# Mutations at the interface of a nanobody and a SnoaL-like domain

The starting design is a 117-residue nanobody that sets all three of its CDR loops against the strands of a SnoaL-like domain protein from Jannaschia. All structures and binding effects described here are computed, and none is measured.

Target sequence: MTDTDTNTAAAALRAEVAAWMGALDGGDLEGVLACCHDDIVLANAGSPTDRGLGTMRECYAPRIADFDIRSGWDEETLVVHGGTGVVVGRYAVSMTPKDGGEIREIAGRVALTCVRGADGRWRMLADVDNT

Starting nanobody: QVQLVESGGGLVQPGGSLRLSCAASRSITFFDVMGWYRQAPGKERESVASHYTRDATKYADSVKGRFTISRDNAKNTVYLQMNSLKPEDTAVYYCTTRKILDEDESWGQGTQVTVSS

Predicted complex (target, then binder):
């Protein structure tokens, strides 16, 4: 893989992370899932490790249905090696209940492991965070 | 420690408008929750408006539709546009900041708003 290919792959990975955040902010559940590998591992702070798109749907569908979501992202590092990419960053999420009530706050550091499929598209394979 | 400096207070007639500004001594980002509180004589401080990540905001019921909080992160400044002012809005207004999920807030010195009746 040449330096030019690595830079293009890194730009595509960065764009996929941005697309994921945009889908969350737009309440686009199918867009969120489209950024995920079928075998995605979800290991969020305070929750048991779980797997798969079904788990992602069960986790995100109620949030998107009940809240207006606004997210912020600060990329700390991005590494591409072949078909594997790792993105580490800090995130902040404000969840405004659609029915009114207290805004819920979520923040932390996340490590995203992404893999490039045969179609050339990056998908998240692991989403591991802490606070 | 972050320093917050409010400005734009003063004396205004009922029905008038004022725009408060708060300059922060450090960069503010979407990881910072910015807010305005007020305290009238003999009363406890109350939250007026808060600005969260991006454009997420919250207002006290007594000011909804009349006050607007906004921020300019490039200038490290948060604003409170106060319209249709009432004598009940007379108070010292304080700018605040905290990190998201953090309970410890930093406070400015305050600026007096007086709405004459």
């Amino acid at each position: 893989m040449t330096d030019t290919d690595t830079n293009t792959a890194a730009a595509a990975l960065r764009a996929e992370v941005a697309a994921w955040m945009g889908a969350l902010d737009g309440g686009d559940l199918e867009g969120v899932l489209a950024c995920c590998h079928d075998d995605i591992v979800l290991a969020n702070a305070g929750s048991p490790t779980d797997r798969g798109l079904g788990t992602m749907r069960e986790c995100y569908a109620p949030r998107i249905a009940d809240f207006d979501i606004r997210s912020g992202w600060d990329e700390e590092t991005l590494v591409v090696h072949g078909g594997t990419g790792v993105v580490v960053g800090r995130y902040a999420v404000s969840m405004t209940p659609k029915d009114g009530g207290e805004i819920r706050e979520i923040a932390g550091r996340v490590a995203l492991t992404c893999v490039r499929g045969a179609d050339g598209r990056w998908r998240m394979l692991a989403d591991v965070d802490n606070t | 420690q972050v320093q917050l400096v409010e400005s734009g207070g003063g004396l205004v007639q009922p029905g008038g408008s004022l725009r408060l500004s708060c300059a922060a001594s450090r960069s503010i980002t979407f990881f910072d929750v910015m807010g305005w509180y007020r305290q009238a004589p003999g009363k406890e401080r109350e939250s007026v408006a808060s600005h969260y990540t991006r454009d997420a905001t919250k207002y006290a019921d007594s000011v909804k539709g009349r006050f607007t909080i906004s921020r300019d992160n490039a200038k490290n400044t948060v604003y409170l546009q106060m319209n249709s002012l009432k004598p009940e809005d007379t108070a010292v207004y304080y700018c605040t900041t905290r990190k998201i999920l953090d309970e410890d807030e930093s406070w400015g010195q305050g600026t007096q708003v007086t709405v004459s009746s």

Numbering is sequential along each chain and follows no antibody scheme. In CDR1, Phe30 rests on target Gly72 and Phe31 lies beside target Tyr91. In CDR2, Tyr52 meets target Ile103 and Glu105, Thr53 hydrogen-bonds to target Ser94, and Arg54 and Asp55 form salt bridges with target Asp25 and Arg70, respectively. In CDR3, Arg98, Ile100 and Leu101 gather around target Glu105.

Each step mutates the template, the best nanobody so far, and mutations are carried forward only where stated.

## Step 1: leucine at 30, threonine at 98

Predicted affinity with leucine in place of Phe30 and threonine in place of Arg98 is greatly reduced. The variant cannot be placed reliably on the target. Threonine cannot reproduce the salt bridge to target Glu105, and leucine lacks the flat ring that lay on target Gly72, so either loss may be responsible.

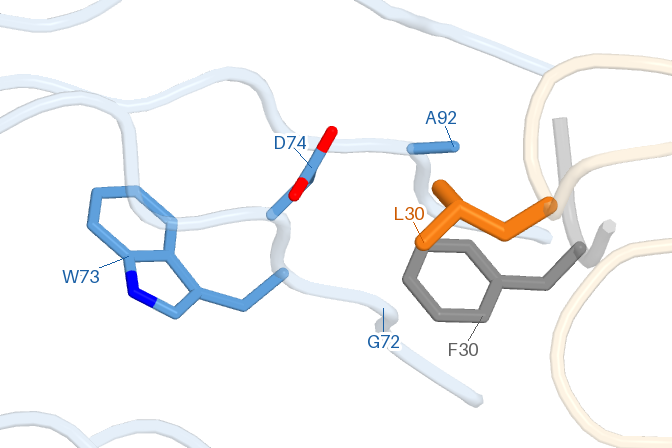
Leucine in place of Phe30 near target Gly72 and Trp73, with the old side chain gray, the new one orange and target residues blue. Dashes in these pictures mark polar contacts in a single prediction; the text goes by what most predictions agree on, which may be fewer bonds.

## Step 2: tyrosine at 33, serine at 58

With tyrosine in place of Val33 and serine in place of Lys58, computed affinity moves sharply downward. No dependable binding arrangement emerges. Val33 only grazes target Glu105, and a ring there may crowd its neighbours, while serine is probably too short for lysine's hydrogen bond to the backbone of target Gly101.

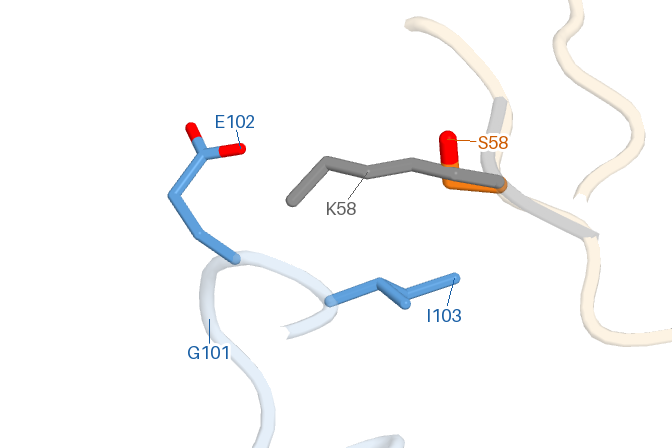
Serine in place of Lys58, overlaid on the template's pose near target Gly101.

## Step 3: alanine at 33, isoleucine at 101

The variant with alanine in place of Val33 and isoleucine in place of Leu101 is predicted to bind far more weakly than the template. Its position is uncertain. Leu101 contacts target Ala107 and Glu105, hydrogen-bonding to the latter through its backbone. Branching nearer that backbone could disturb the fit, or alanine could leave the loops less supported.

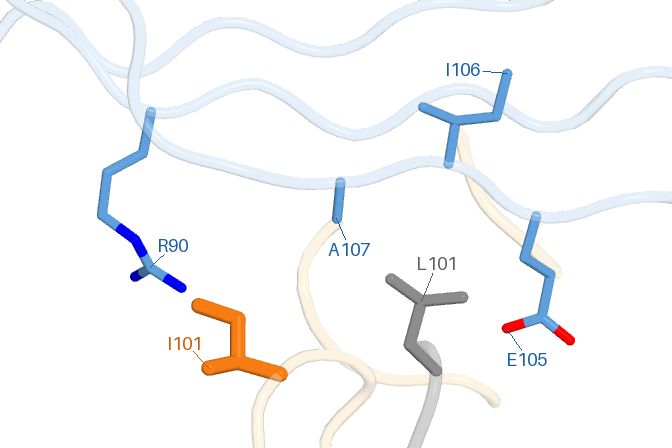
Isoleucine in place of Leu101, overlaid on the template's pose near target Glu105 and Ala107.

## Step 4: lysine at 54, phenylalanine at 100

Predicted affinity with lysine in place of Arg54 and phenylalanine in place of Ile100 is improved, and both mutations enter the template. Lysine keeps the salt bridge to target Asp25 and the hydrogen bond to the backbone of target Ser71, but no longer packs against that serine. Phenylalanine meets target Ala92 and Glu105 as isoleucine did, perhaps covering them more fully. Binder Thr53 also trades contact with target Ser71 for Ala92 and gains a hydrogen bond to the backbone of target Arg70. Neither mutation can be credited alone.

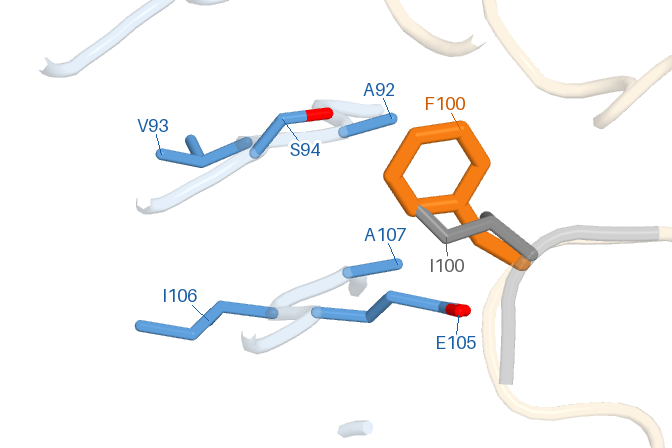
Phenylalanine in place of Ile100, with target Ala92, Ser94 and Glu105.

## Step 5: glutamate at 53, valine at 100

With glutamate in place of Thr53 and valine in place of Phe100, modelled affinity falls steeply. The new contacts cannot be assigned. Both original residues touch target Ala92, a nonpolar spot where an added charge or a smaller side chain plausibly fits poorly.

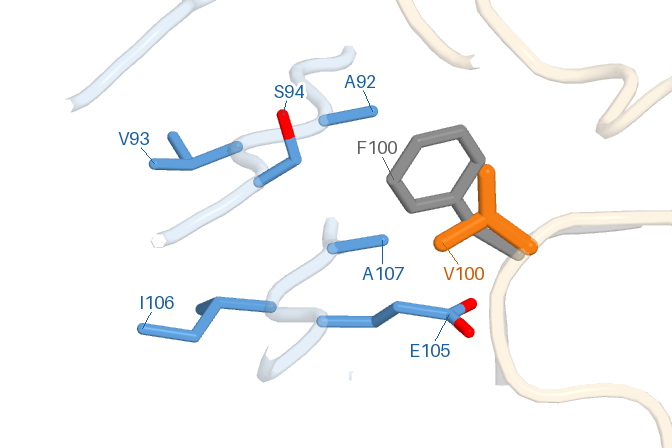
Valine in place of Phe100, with target Ala92 and Glu105.

## Step 6: phenylalanine at 52, leucine at 100

The variant with phenylalanine in place of Tyr52 and leucine in place of Phe100 is a much weaker predicted binder. It has no trustworthy placement. One mutation removes a hydroxyl from the ring against target Ile103 and Glu105, the other removes the ring over target Ala92, and their effects cannot be separated.

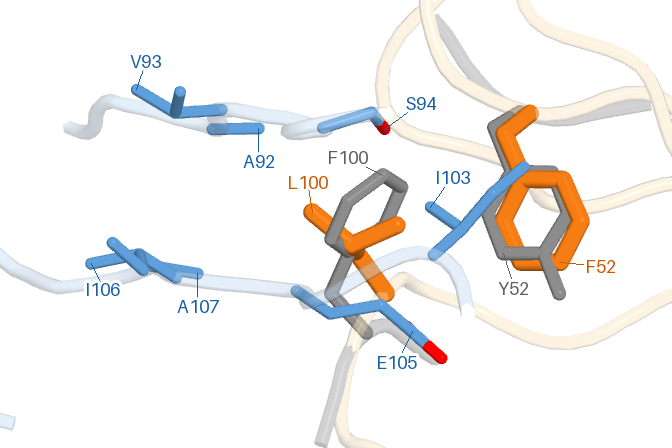
Leucine in place of Phe100 and phenylalanine in place of Tyr52, with target Ala92, Ile103 and Glu105.

## Step 7: tyrosine at 30 and 100

Expected affinity with tyrosine in place of both Phe30 and Phe100 is greatly reduced. The complex is too uncertain to interpret. The template's rings lie against target Gly72 and Ala92, where added hydroxyls might lack room or hydrogen-bonding partners.

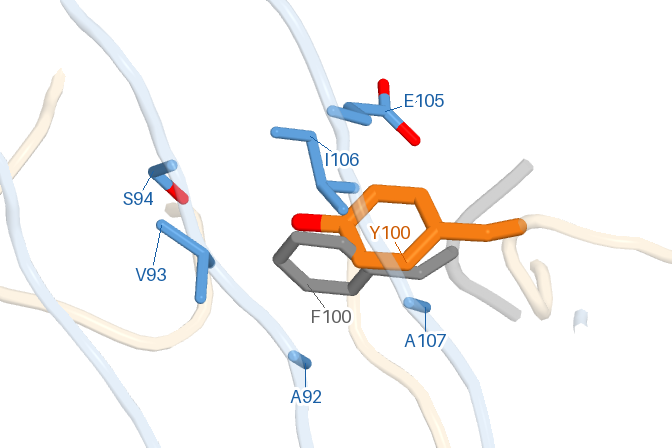
Tyrosine in place of Phe100, overlaid on the template's pose near target Ala92 and Glu105.

## Step 8: valine at 53

With valine in place of Thr53, predicted affinity moves upward, and this variant becomes the template. Exchanging a hydroxyl for a methyl removes hydrogen bonds to target Ser94 and the backbone of target Arg70, although the residue's own backbone still bonds to Ser94. Valine retains contact with target Arg70 and Ala92 and adds Ser71. This isolated change suggests that nonpolar packing is worth more here than the hydroxyl's bonds.

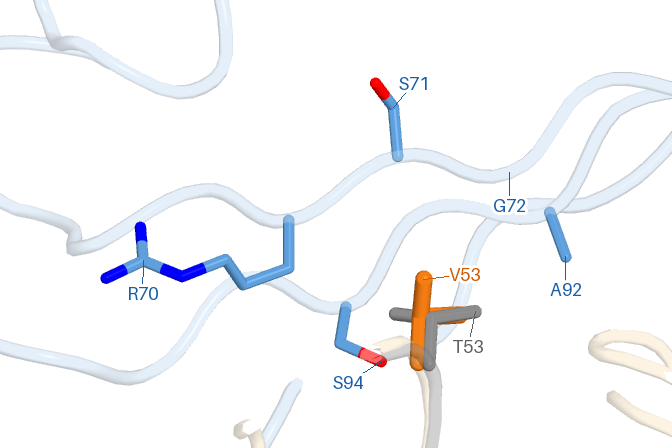
Valine in place of Thr53, with target Arg70, Ser71, Ala92 and Ser94.

## Step 9: glutamine at 55, arginine at 100

The variant with glutamine in place of Asp55 and arginine in place of Phe100 is computed to be a far weaker binder. No reliable orientation is found. Glutamine gives up the salt bridge to target Arg70, while arginine, despite the nearby target Glu105, may be ill suited to target Ala92 and Ala107, which the ring touches.

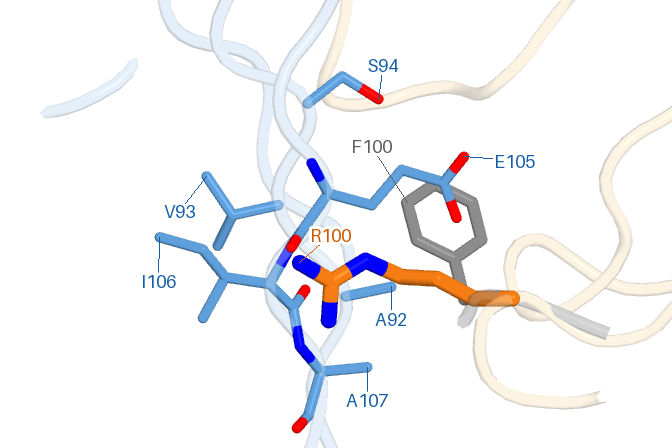
Arginine in place of Phe100, overlaid on the template's pose near target Ala92, Glu105 and Ala107.

## Step 10: tryptophan at 31

Predicted affinity with tryptophan in place of Phe31 is reduced. The indole still meets target Arg90, Tyr91 and Ala92, and replaces packing against target Asp74 with a hydrogen bond. Elsewhere, binder Lys54 and Phe100 gain contacts, but Val53 loses its hold on target Ala92 and Ser94, and Asp55 its packing against target Arg70. The larger ring may therefore shift CDR2 unfavorably.

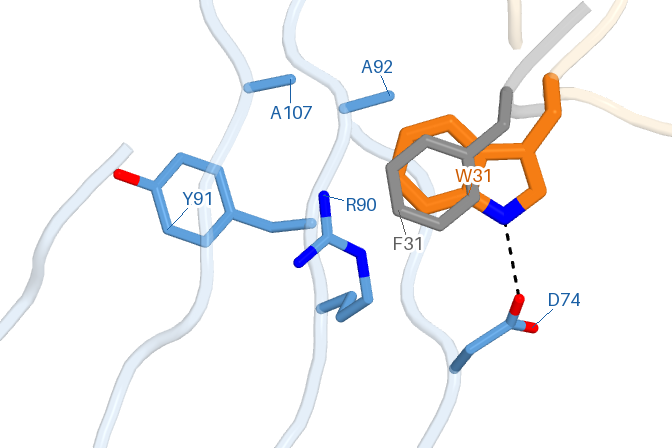
Tryptophan in place of Phe31, with target Asp74, Arg90 and Tyr91.

## Step 11: isoleucine at 55, tryptophan at 100

With isoleucine in place of Asp55 and tryptophan in place of Phe100, computed affinity drops sharply. The binding geometry is unresolved. Isoleucine cannot pair with the charge of target Arg70, and tryptophan may be too bulky for the site by target Ala92 and Glu105.

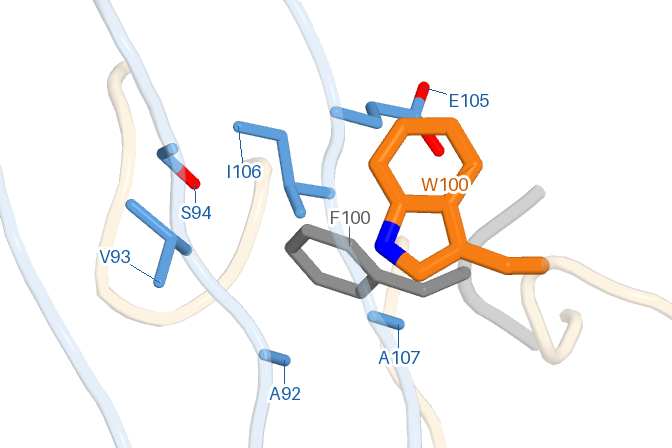
Tryptophan in place of Phe100, overlaid on the template's pose near target Ala92 and Glu105.

## Step 12: isoleucine at 53, valine at 57

The variant with isoleucine in place of Val53 and valine in place of Thr57 is a stronger predicted binder and becomes the template. Isoleucine keeps valine's packing and reaches target Val93, though its backbone bond to target Ser94 is lost. Binder Tyr52 and Phe100 now touch that serine. Position 57 only brushes target Ile103 before and after, so fuller packing at 53 is a plausible cause, but not an isolated one.

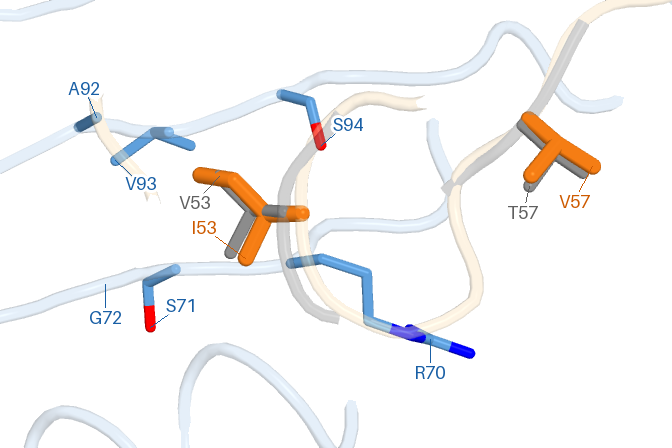
Isoleucine in place of Val53 and valine in place of Thr57, with target Arg70, Ala92, Val93 and Ser94.

## Step 13: glutamate at 98, tyrosine at 100

Modelled affinity with glutamate in place of Arg98 and tyrosine in place of Phe100 is greatly reduced. The variant finds no convincing position. Glutamate would be expected to repel target Glu105, arginine's former partner, and tyrosine adds a hydroxyl to a ring that lay against target Ala92, Ser94 and Glu105.

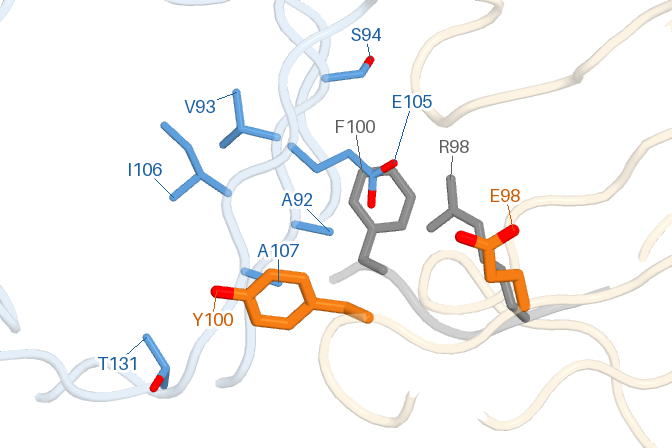
Tyrosine in place of Phe100 and glutamate in place of Arg98, overlaid on the template's pose near target Ala92 and Glu105.

## Step 14: glutamine at 31, arginine at 54

With glutamine in place of Phe31 and arginine in place of Lys54, predicted affinity hardly moves, and the template is retained. Glutamine gives up the ring's packing against target Arg90, Tyr91 and Ala92, only skimming target Asp74 and Arg90. Arginine preserves the bonds to target Asp25 and Ser71 but sits near the like charge of target Arg70. The contacts do not explain why this costs so little.

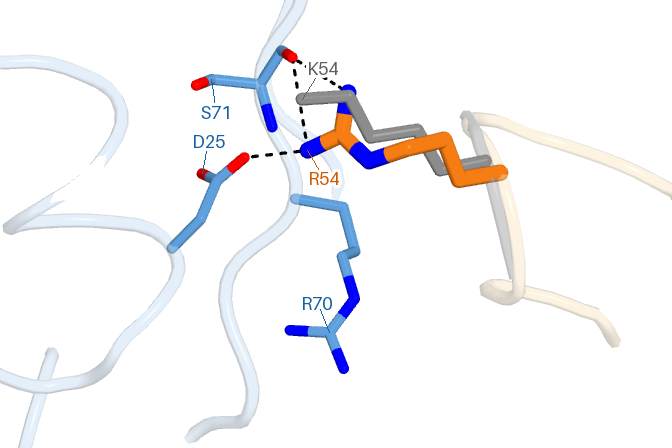
Arginine in place of Lys54, with target Asp25, Arg70 and Ser71.

## Step 15: tyrosine at 30, isoleucine at 100

The variant with tyrosine in place of Phe30 and isoleucine in place of Phe100 is predicted to bind much more weakly. In this template Phe30 spans target Gly72, Trp73, Asp74, Tyr91 and Ala92, whereas tyrosine makes no lasting contact. Isoleucine touches target Glu105 and Ala107 but leaves Ala92 and Ser94. Binder Leu101 loses its backbone bond to target Glu105 and binder Lys99 gains a salt bridge to target Asp74, suggesting that the interface slips.

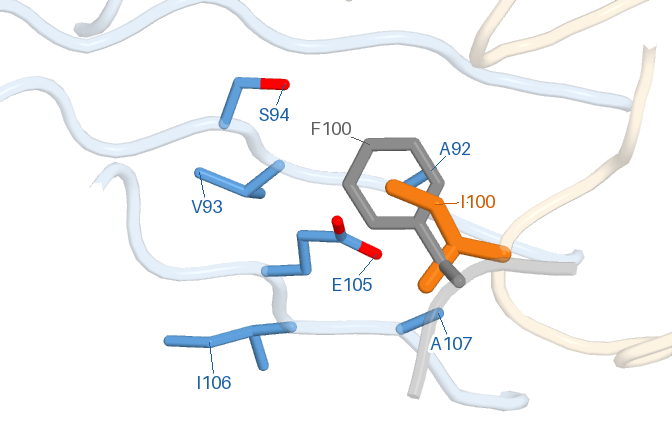
Isoleucine in place of Phe100, with target Ala92, Ser94, Glu105 and Ala107.

## Step 16: tyrosine at 58, valine at 100

With tyrosine in place of Lys58 and valine in place of Phe100, expected affinity moves far downward. No credible complex results. Tyrosine may forfeit lysine's bond to the backbone of target Gly101, and valine is probably too small to span target Ala92, Ser94 and Glu105.

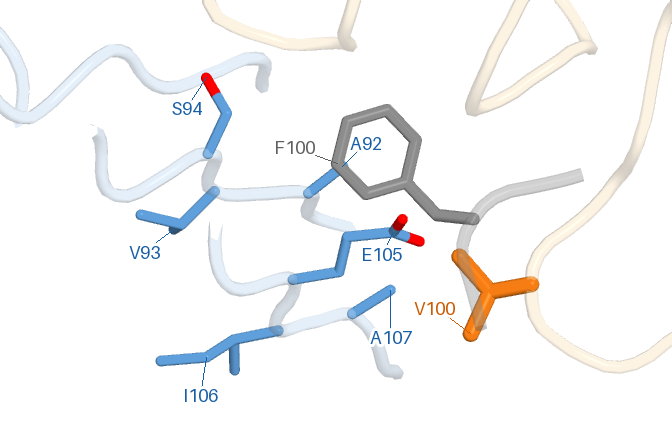
Valine in place of Phe100, overlaid on the template's pose near target Ala92, Ser94 and Glu105.

## The design with Ile53, Lys54, Val57 and Phe100

The best design comes from step 12. It is predicted to bind far better than the start, and its interface is modelled with moderate confidence.

Final nanobody: QVQLVESGGGLVQPGGSLRLSCAASRSITFFDVMGWYRQAPGKERESVASHYIKDAVKYADSVKGRFTISRDNAKNTVYLQMNSLKPEDTAVYYCTTRKFLDEDESWGQGTQVTVSS

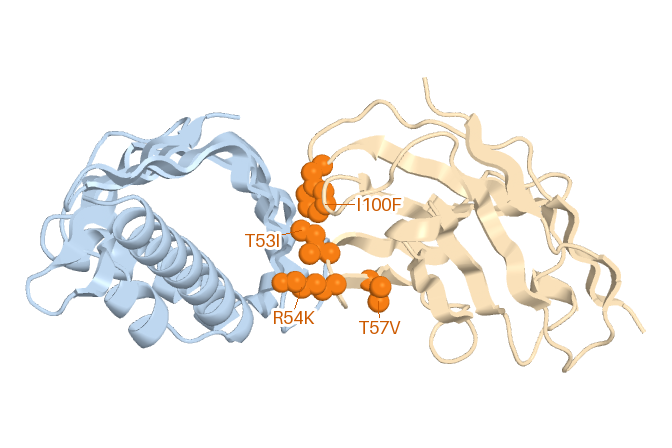
The final complex, with the target pale blue, the binder pale orange and side chains that differ from the start as orange spheres.

The predictions favor a nonpolar centre on the strands around target Ala92. The clearest preference is for a branched hydrophobic residue at binder position 53, accompanied in the best design by Phe30, Tyr52, Phe100 and Leu101. Around this centre they favor matched polar partners: a positive side chain at 54 for target Asp25, Asp55 for target Arg70, Arg98 for target Glu105, and Lys58 for the backbone of target Gly101.

The predictions argue against tryptophan at binder position 31, although glutamine is tolerated there alongside Arg54. They also disfavor every variant that replaces binder Phe30, Val33, Tyr52, Phe100 or Leu101, puts a charge at 53, or removes or reverses the charge at 55, 58 or 98. Those mutations all come in pairs, so their individual costs remain inferences, with the most repeated evidence supporting phenylalanine at 100.